Interviewer: The target is a DUF3168 domain-containing protein, with this sequence: MKDLSELEFSDLVYEKLENLYKNKPILSNPNTESKFPILELHTPLKSVNLTENGFPIRSTFQISITCWNEKQRQAMKMIDKVDKKLQELNFTRTNTSPAVYDPILQKYGITITFEVCYNSITTSFNLR

The starting design is a 64-residue minibinder: VSEELRRQIAEAIAVYRRIHQAILAVQQSGMSQREKFRRIGELQREMMPARYVLSELHELEKQQ

A model of the two together, with the target as the first chain:
Amino acid sequence: MKDLSELEFSDLVYEKLENLYKNKPILSNPNTESKFPILELHTPLKSVNLTENGFPIRSTFQISITCWNEKQRQAMKMIDKVDKKLQELNFTRTNTSPAVYDPILQKYGITITFEVCYNSITTSFNLR
Amino acid sequence: VSEELRRQIAEAIAVYRRIHQAILAVQQSGMSQREKFRRIGELQREMMPARYVLSELHELEKQQ
Repeated sequence: MKDLSELEFSDLVYEKLENLYKNKPILSNPNTESKFPILELHTPLKSVNLTENGFPIRSTFQISITCWNEKQRQAMKMIDKVDKKLQELNFTRTNTSPAVYDPILQKYGITITFEVCYNSITTSFNLR
Repeated sequence: VSEELRRQIAEAIAVYRRIHQAILAVQQSGMSQREKFRRIGELQREMMPARYVLSELHELEKQQ
């Protein structure tokens, strides 16, 4: 039986996505020196859904990822690739935000949000 | 292009840049990786509204 922290969860997502594009994911806003396309991994949120004797046994993790690219359509195509990778871990995409244009970077970003359930007893991610 | 829109854009850029600089400062600090992770997460949640405000104002400016 092992609880999973937000930091450990973030590391797992990074490892799953790190080879999707030439440029490795970043954990913060891109800057003028950043190379594109690139994924921005947001800090995940953890909600404990069930405890026994004060120990978390079921948790829900939520993570947002911003797909940054030169054009809006190219950023939209990145969503499909991220979906396929995270579906292998039983993640569900729960939201796709409208594209933002960053006029300083002159790039488009689309933020997508995923959720997954974690079971501390089986140490595994579950679809429901 | 209205003077109010230009002022709103300048304000939005300033907010965005301030949060970006705060994130860079956290990344360059000597704090632990866990503290960096927590602080960057808080700043990212502030950054998201700032990004949408700037993007929306940019679209309005283009229409003028």

How does it sit?

Designer: Two binder helices lie against the target. From the first, Tyr16, His20 and Gln27 reach target loops around Ser28, Asn29 and Asp102. The second runs from Phe37, near the target's Leu7, across its strands to His58, beside its Pro103. Every structure and binding effect discussed here is computed, not measured.

Interviewer: What about Y16E with L54Y? The binder's Tyr16 hydrogen-bonds to the target's Asn29 and Asp102 and rests against Asp102 and Ile104, while Leu54 lies on Pro103.

Designer: The variant ranks far worse, with no reliable placement on the target. Glutamate probably repels Asp102, and tyrosine may crowd Pro103, but their effects can't be separated.

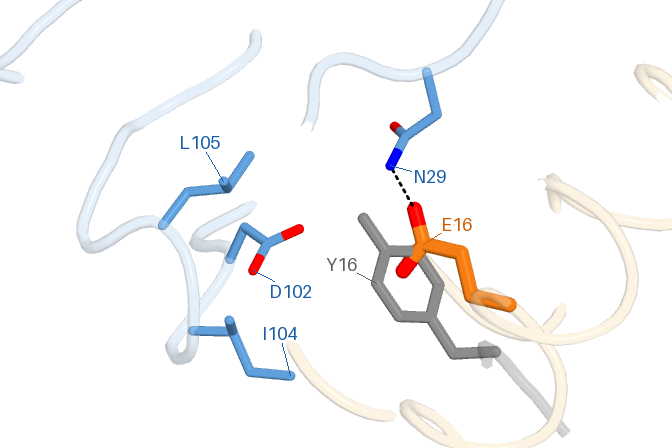
Y16E near Asn29, Asp102 and Ile104, with the old side chain gray, the new one orange and target residues blue. These views use one predicted model apiece and draw its polar contacts as dashes; the text goes by what most predictions agree on, which may be fewer bonds.

Interviewer: And I13Q with Q27L? Ile13 grazes the target's Ile104, and Gln27 hydrogen-bonds to its Ser28.

Designer: Computed binding goes down. Gln13 finds no lasting partner, and Leu27 only brushes Ser28. Leucine's side chain cannot hydrogen-bond, which may explain part of the loss.

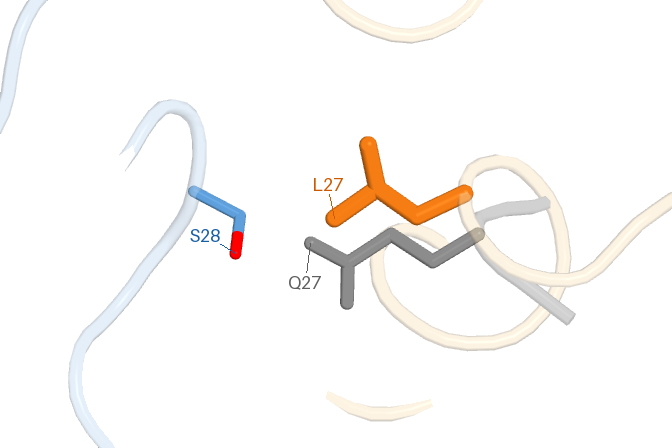
Q27L beside the target's Ser28.

Interviewer: Q33R changes a second-helix glutamine that has no stable contact with the target.

Designer: Predicted affinity increases, and this becomes the baseline. Arg33 lies against the target's Leu7 and forms a salt bridge with Asp11. Arginine seems suited to both neighbors, with a hydrocarbon stem and a positive tip. The binder's Gln44 also gains a hydrogen bond to the Leu41 backbone.

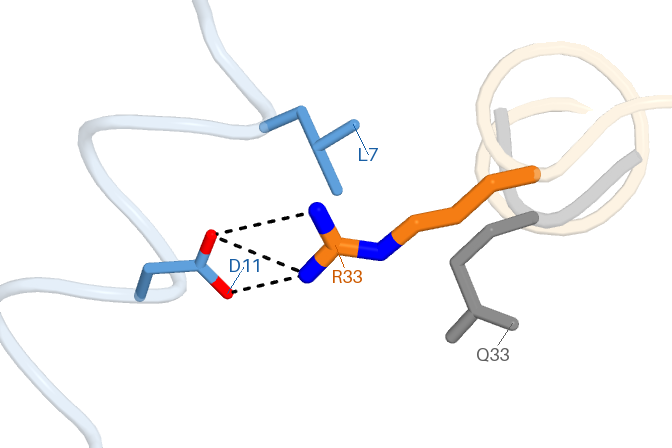
Q33R with the target's Leu7 and Asp11.

Interviewer: How do H20Q and R51V fare? Both old residues hydrogen-bond to the target's Asn29, and Arg51 also pairs with Glu40 and leans on Trp68.

Designer: The pair is predicted to be beneficial, and both carry forward. Gln20 skims the target's Pro30 and Asn31, while Val51 settles on Val100. The binder's Ile23 now meets Ser28, and Gln44 bonds to Glu40. These contacts may outweigh the lost ones, but neither edit can be credited alone.

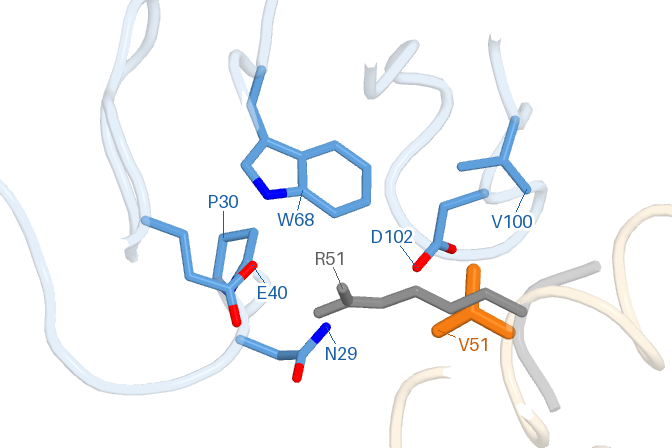
R51V among the target's Asn29, Glu40, Trp68 and Val100.

Interviewer: Suppose V51R restores the arginine, alongside E59Q. Val51 sits on the target's Val100, and Glu59 has no regular partner.

Designer: That is predicted to be neutral, so the baseline stays. Arg51 regains Asn29, Glu40 and Trp68 and adds a salt bridge to Asp102, while Gln59 stays unengaged. However, the binder's Gln44 loses Glu40 and His42, so gains and losses may cancel.

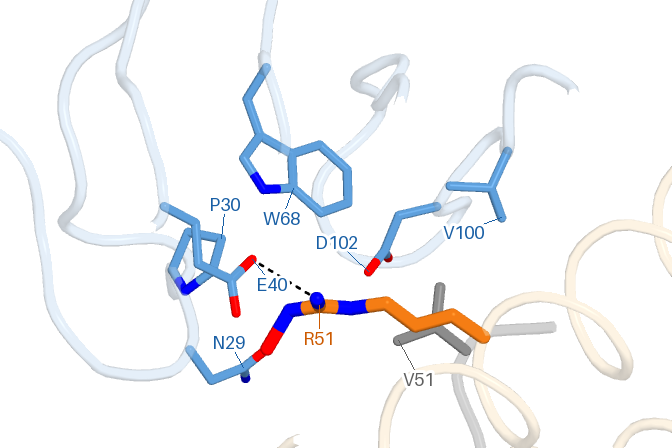
V51R with the target's Asn29, Glu40, Trp68 and Asp102.

Interviewer: What does F37A do? Phe37 nestles among the target's Glu6, Leu7, Ser10, Thr43 and Pro44.

Designer: It is predicted to be very harmful, leaving no dependable binding pose. The ring probably anchors the binder between the target's helix and loop, a space alanine's methyl group cannot fill.

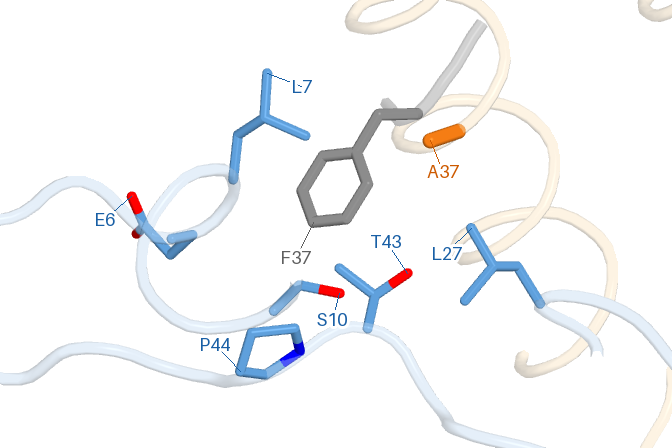
F37A, laid onto the earlier design's pose, near the target's Glu6, Leu7, Ser10, Thr43 and Pro44.

Interviewer: Take Q27E with V51R. Gln27 bonds to the target's Ser28, and Val51 contacts its Val100.

Designer: The variant ranks about level with the baseline and isn't kept. Glu27 preserves the Ser28 bond, as glutamate has glutamine's reach and can accept hydrogen bonds. Arg51 again gains its salt bridges while the binder's Gln44 gives up Glu40, apparently an even trade.

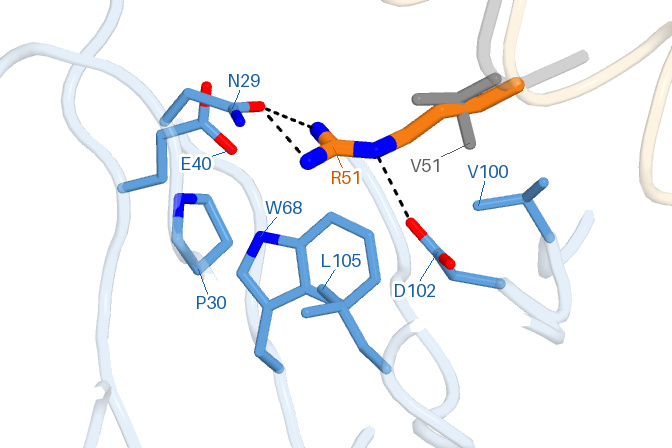
V51R near the target's Asn29, Glu40, Val100 and Asp102.

Interviewer: R34E reverses the charge of a residue in faint contact with the target's Leu7.

Designer: Computed binding hardly moves, and the baseline stands. Glu34 rests against Leu7, presumably through its hydrocarbon portion. Neither residue forms a salt bridge with the target, which may be why charge matters little here.

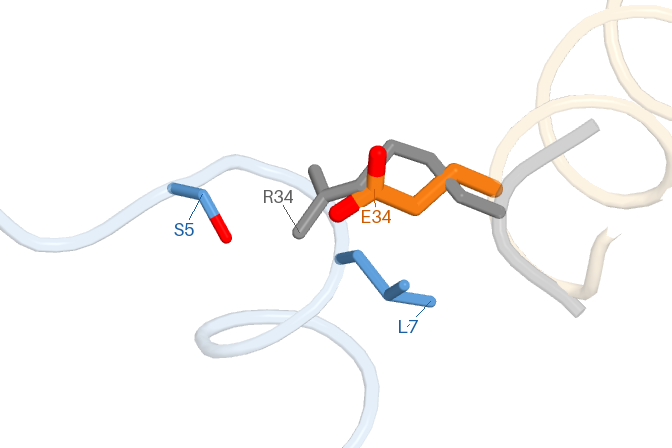
R34E beside the target's Ser5 and Leu7.

Interviewer: Consider Y16H, Q20N, R45K and H58Y together. On the target, Tyr16 engages Asp102 and Ile104, Gln20 skims Pro30 and Asn31, Arg45 grazes Thr43, and His58 lies against Tyr101 and Pro103.

Designer: Predicted affinity decreases sharply. His16 keeps the Asp102 hydrogen bond and the Ile104 contact but no longer packs against Asp102. Asn20 remains marginal, Lys45 disengages, and Tyr58 keeps histidine's partners. The binder's Gln44 loses its Leu41 backbone bond. The smaller ring at 16 may contribute, but these modest changes don't readily explain such a drop.

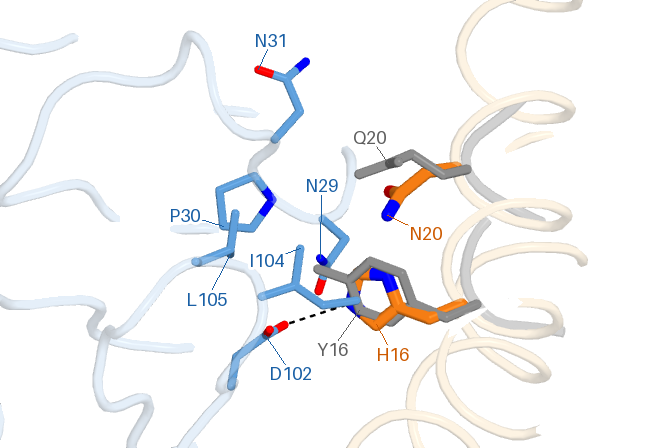
Y16H and Q20N near the target's Asn29, Pro30, Asp102 and Ile104.

Interviewer: What of Q27I, F37R, Q44N and S55G? Gln27 bonds to the target's Ser28, and Phe37 fills the space by Leu7 and Pro44. Gln44 rests on His42 and bonds to Glu40 and the backbones of Leu41 and Thr43, while Ser55 bonds to the Tyr101 backbone.

Designer: The combination is predicted to be strongly deleterious, and its position on the target is unresolved. Losing the Phe37 ring could be enough, judging by F37A, though the other edits all disturb hydrogen-bonding residues.

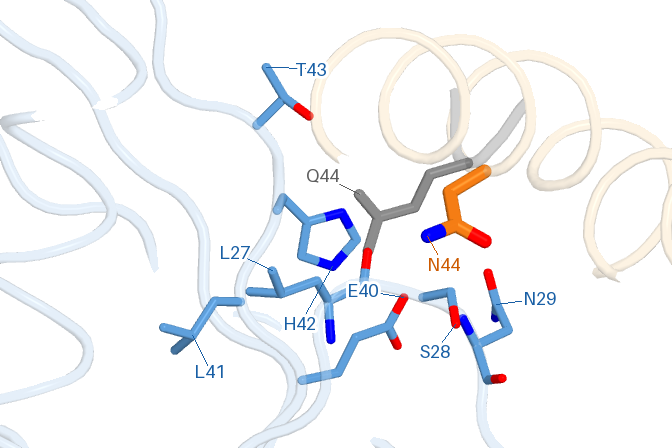
Q44N, laid onto the earlier design's pose, near the target's Glu40, Leu41, His42 and Thr43.

Interviewer: How about Q44I with V51A? Gln44 has that network along the target's Glu40 to Thr43, and Val51 covers its Val100.

Designer: This ranks far below the baseline, with no trustworthy pose. Isoleucine cannot supply glutamine's hydrogen bonds, and alanine offers Val100 less surface. Either could contribute.

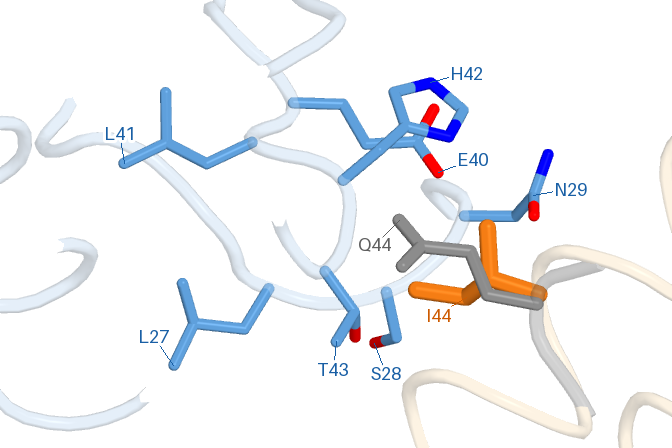
Q44I, laid onto the earlier design's pose, beside the target's Glu40, His42 and Thr43.

Interviewer: And Q44N with L54M? Gln44 holds the same network, and Leu54 contacts the target's Pro103 and Ile104.

Designer: Computed binding falls steeply. Asn44 bonds instead to the backbones of the target's Leu27 and Asn29 and rests on Ser28. Met54 keeps only Pro103, and the binder's Gln27 loses Ser28. Asparagine, one carbon shorter, probably cannot reach the target's strand, though L54M may share the blame.

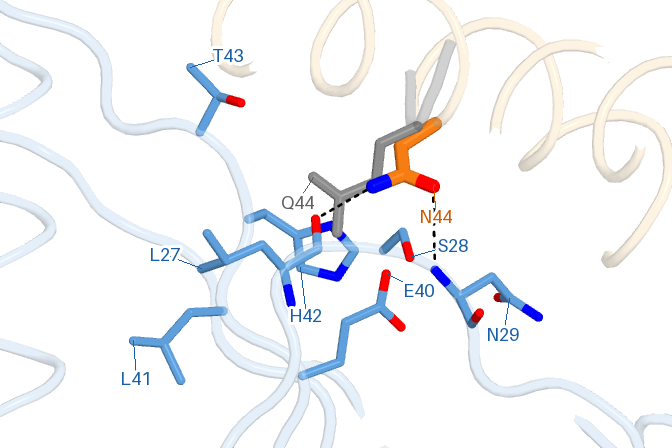
Q44N among the target's Leu27, Ser28, Asn29, Glu40 and His42.

Interviewer: I13T alters an isoleucine that, in this baseline, rests on the target's Ile104.

Designer: It is predicted to be harmless but brings no gain, so isoleucine stays. Thr13 only brushes Ile104, which suggests this peripheral contact contributes little.

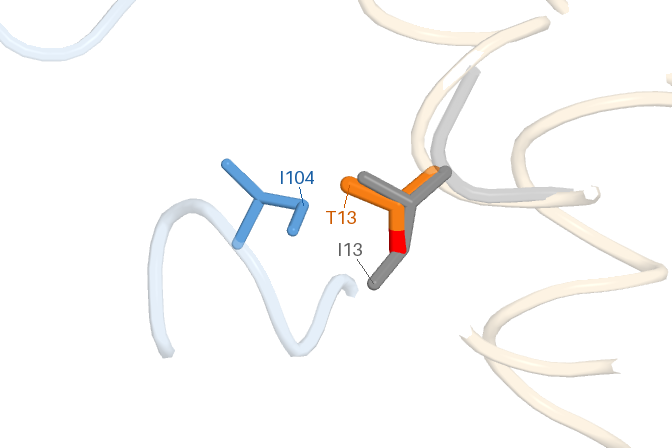
I13T next to the target's Ile104.

Interviewer: What happens with Q27E, P49A, V51R and E61A? Gln27 bonds to the target's Ser28 and Val51 sits on its Val100, while Pro49 and Glu61 have no consistent target contact.

Designer: The set is predicted to be helpful and becomes the baseline. Glu27 keeps Ser28. Arg51 bonds to Asn29, lies against Trp68, Val100 and Asp102, and forms a salt bridge with Asp102, while the binder's Gln44 retains Glu40. Neither alanine engages the target. Since Q27E with V51R was predicted to be neutral, the alanines may act indirectly. Replacing a mid-helix proline could steady the helix, but no variant isolates that edit.

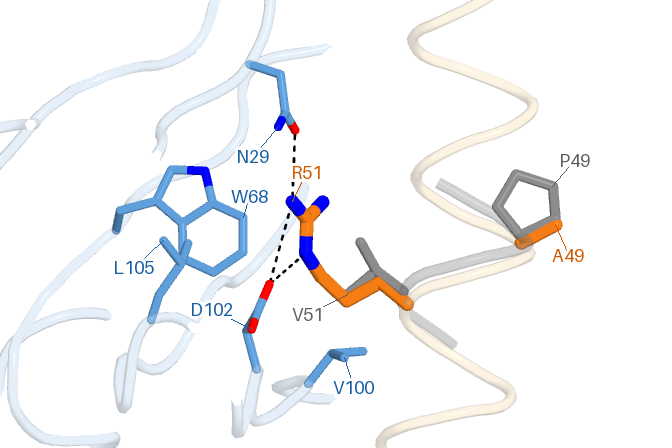
V51R and P49A with the target's Asn29, Trp68, Val100 and Asp102.

Interviewer: Now take Y16D, I23V, I40V and L54I. On the target, Tyr16 engages Asp102 and Ile104, Ile23 meets Asn29, Ile40 meets Ser28, and Leu54 covers Pro103 and Ile104.

Designer: Predicted affinity drops greatly, and no clear pose emerges. As with Y16E, an acid replaces a ring near Asp102, so repulsion is plausible. The smaller valines and the differently branched isoleucine may also loosen the fit.

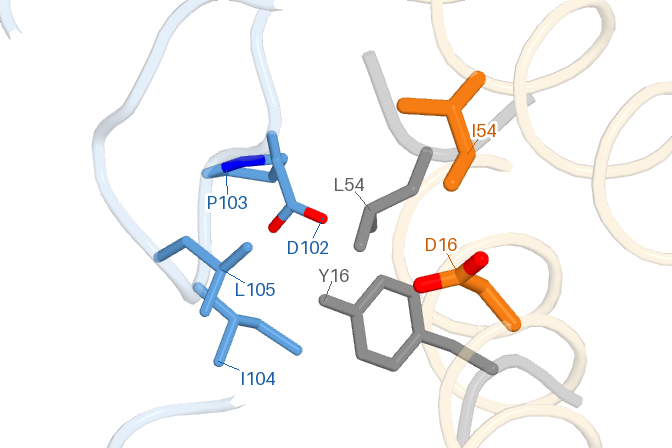
Y16D and L54I by the target's Asp102, Pro103 and Ile104.

Interviewer: And I13L, E27D, R33G and H58N? On the target, Ile13 now grazes Ile104, Glu27 bonds to Ser28, Arg33 holds Leu7 and Asp11, and His58 lies against Tyr101 and Pro103.

Designer: The variant ranks worse and is set aside. Leu13 sits more closely on Ile104, but Asp27 loses the Ser28 bond, Gly33 has no partner, and Asn58 merely skims Pro103. Losing Arg33 probably matters, given the earlier result for Q33R, and the shorter side chains at 27 and 58 may add to it.

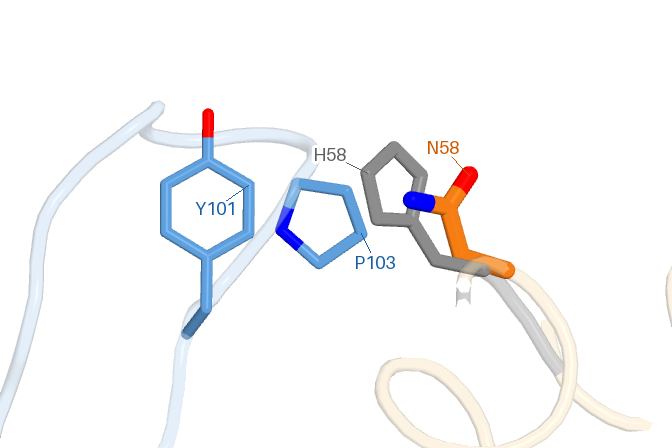
H58N beside the target's Tyr101 and Pro103.

Interviewer: Which design is best overall?

Designer: The one carrying H20Q, Q27E, Q33R, P49A and E61A, with position 51 back at arginine. It ranks far better than the start, and its interface is predicted with confidence. Its sequence is: VSEELRRQIAEAIAVYRRIQQAILAVEQSGMSRREKFRRIGELQREMMAARYVLSELHELAKQQ

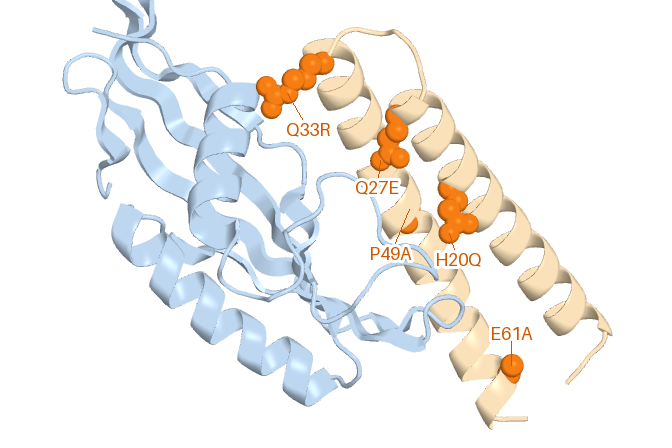
The whole final complex, with the target pale blue, the binder pale orange and side chains that differ from the start as orange spheres.

Interviewer: What does this target want from a binder?

Designer: The predictions favor a large ring at binder position 37, between the target's Leu7 and Pro44, and arginine at 33 to reach Asp11. Those have single-edit support. Combined edits point to glutamine at 44 for the target's strand, tyrosine at 16 by Asp102, leucine at 54 over Pro103, and glutamine or glutamate at 27 for Ser28. Position 51 accepts arginine or valine, 13 and 34 tolerate some change, and the second helix may benefit from losing its proline. The predictions disfavor acids at 16, removing the ring at 37, and shorter or nonpolar side chains at 27 and 44.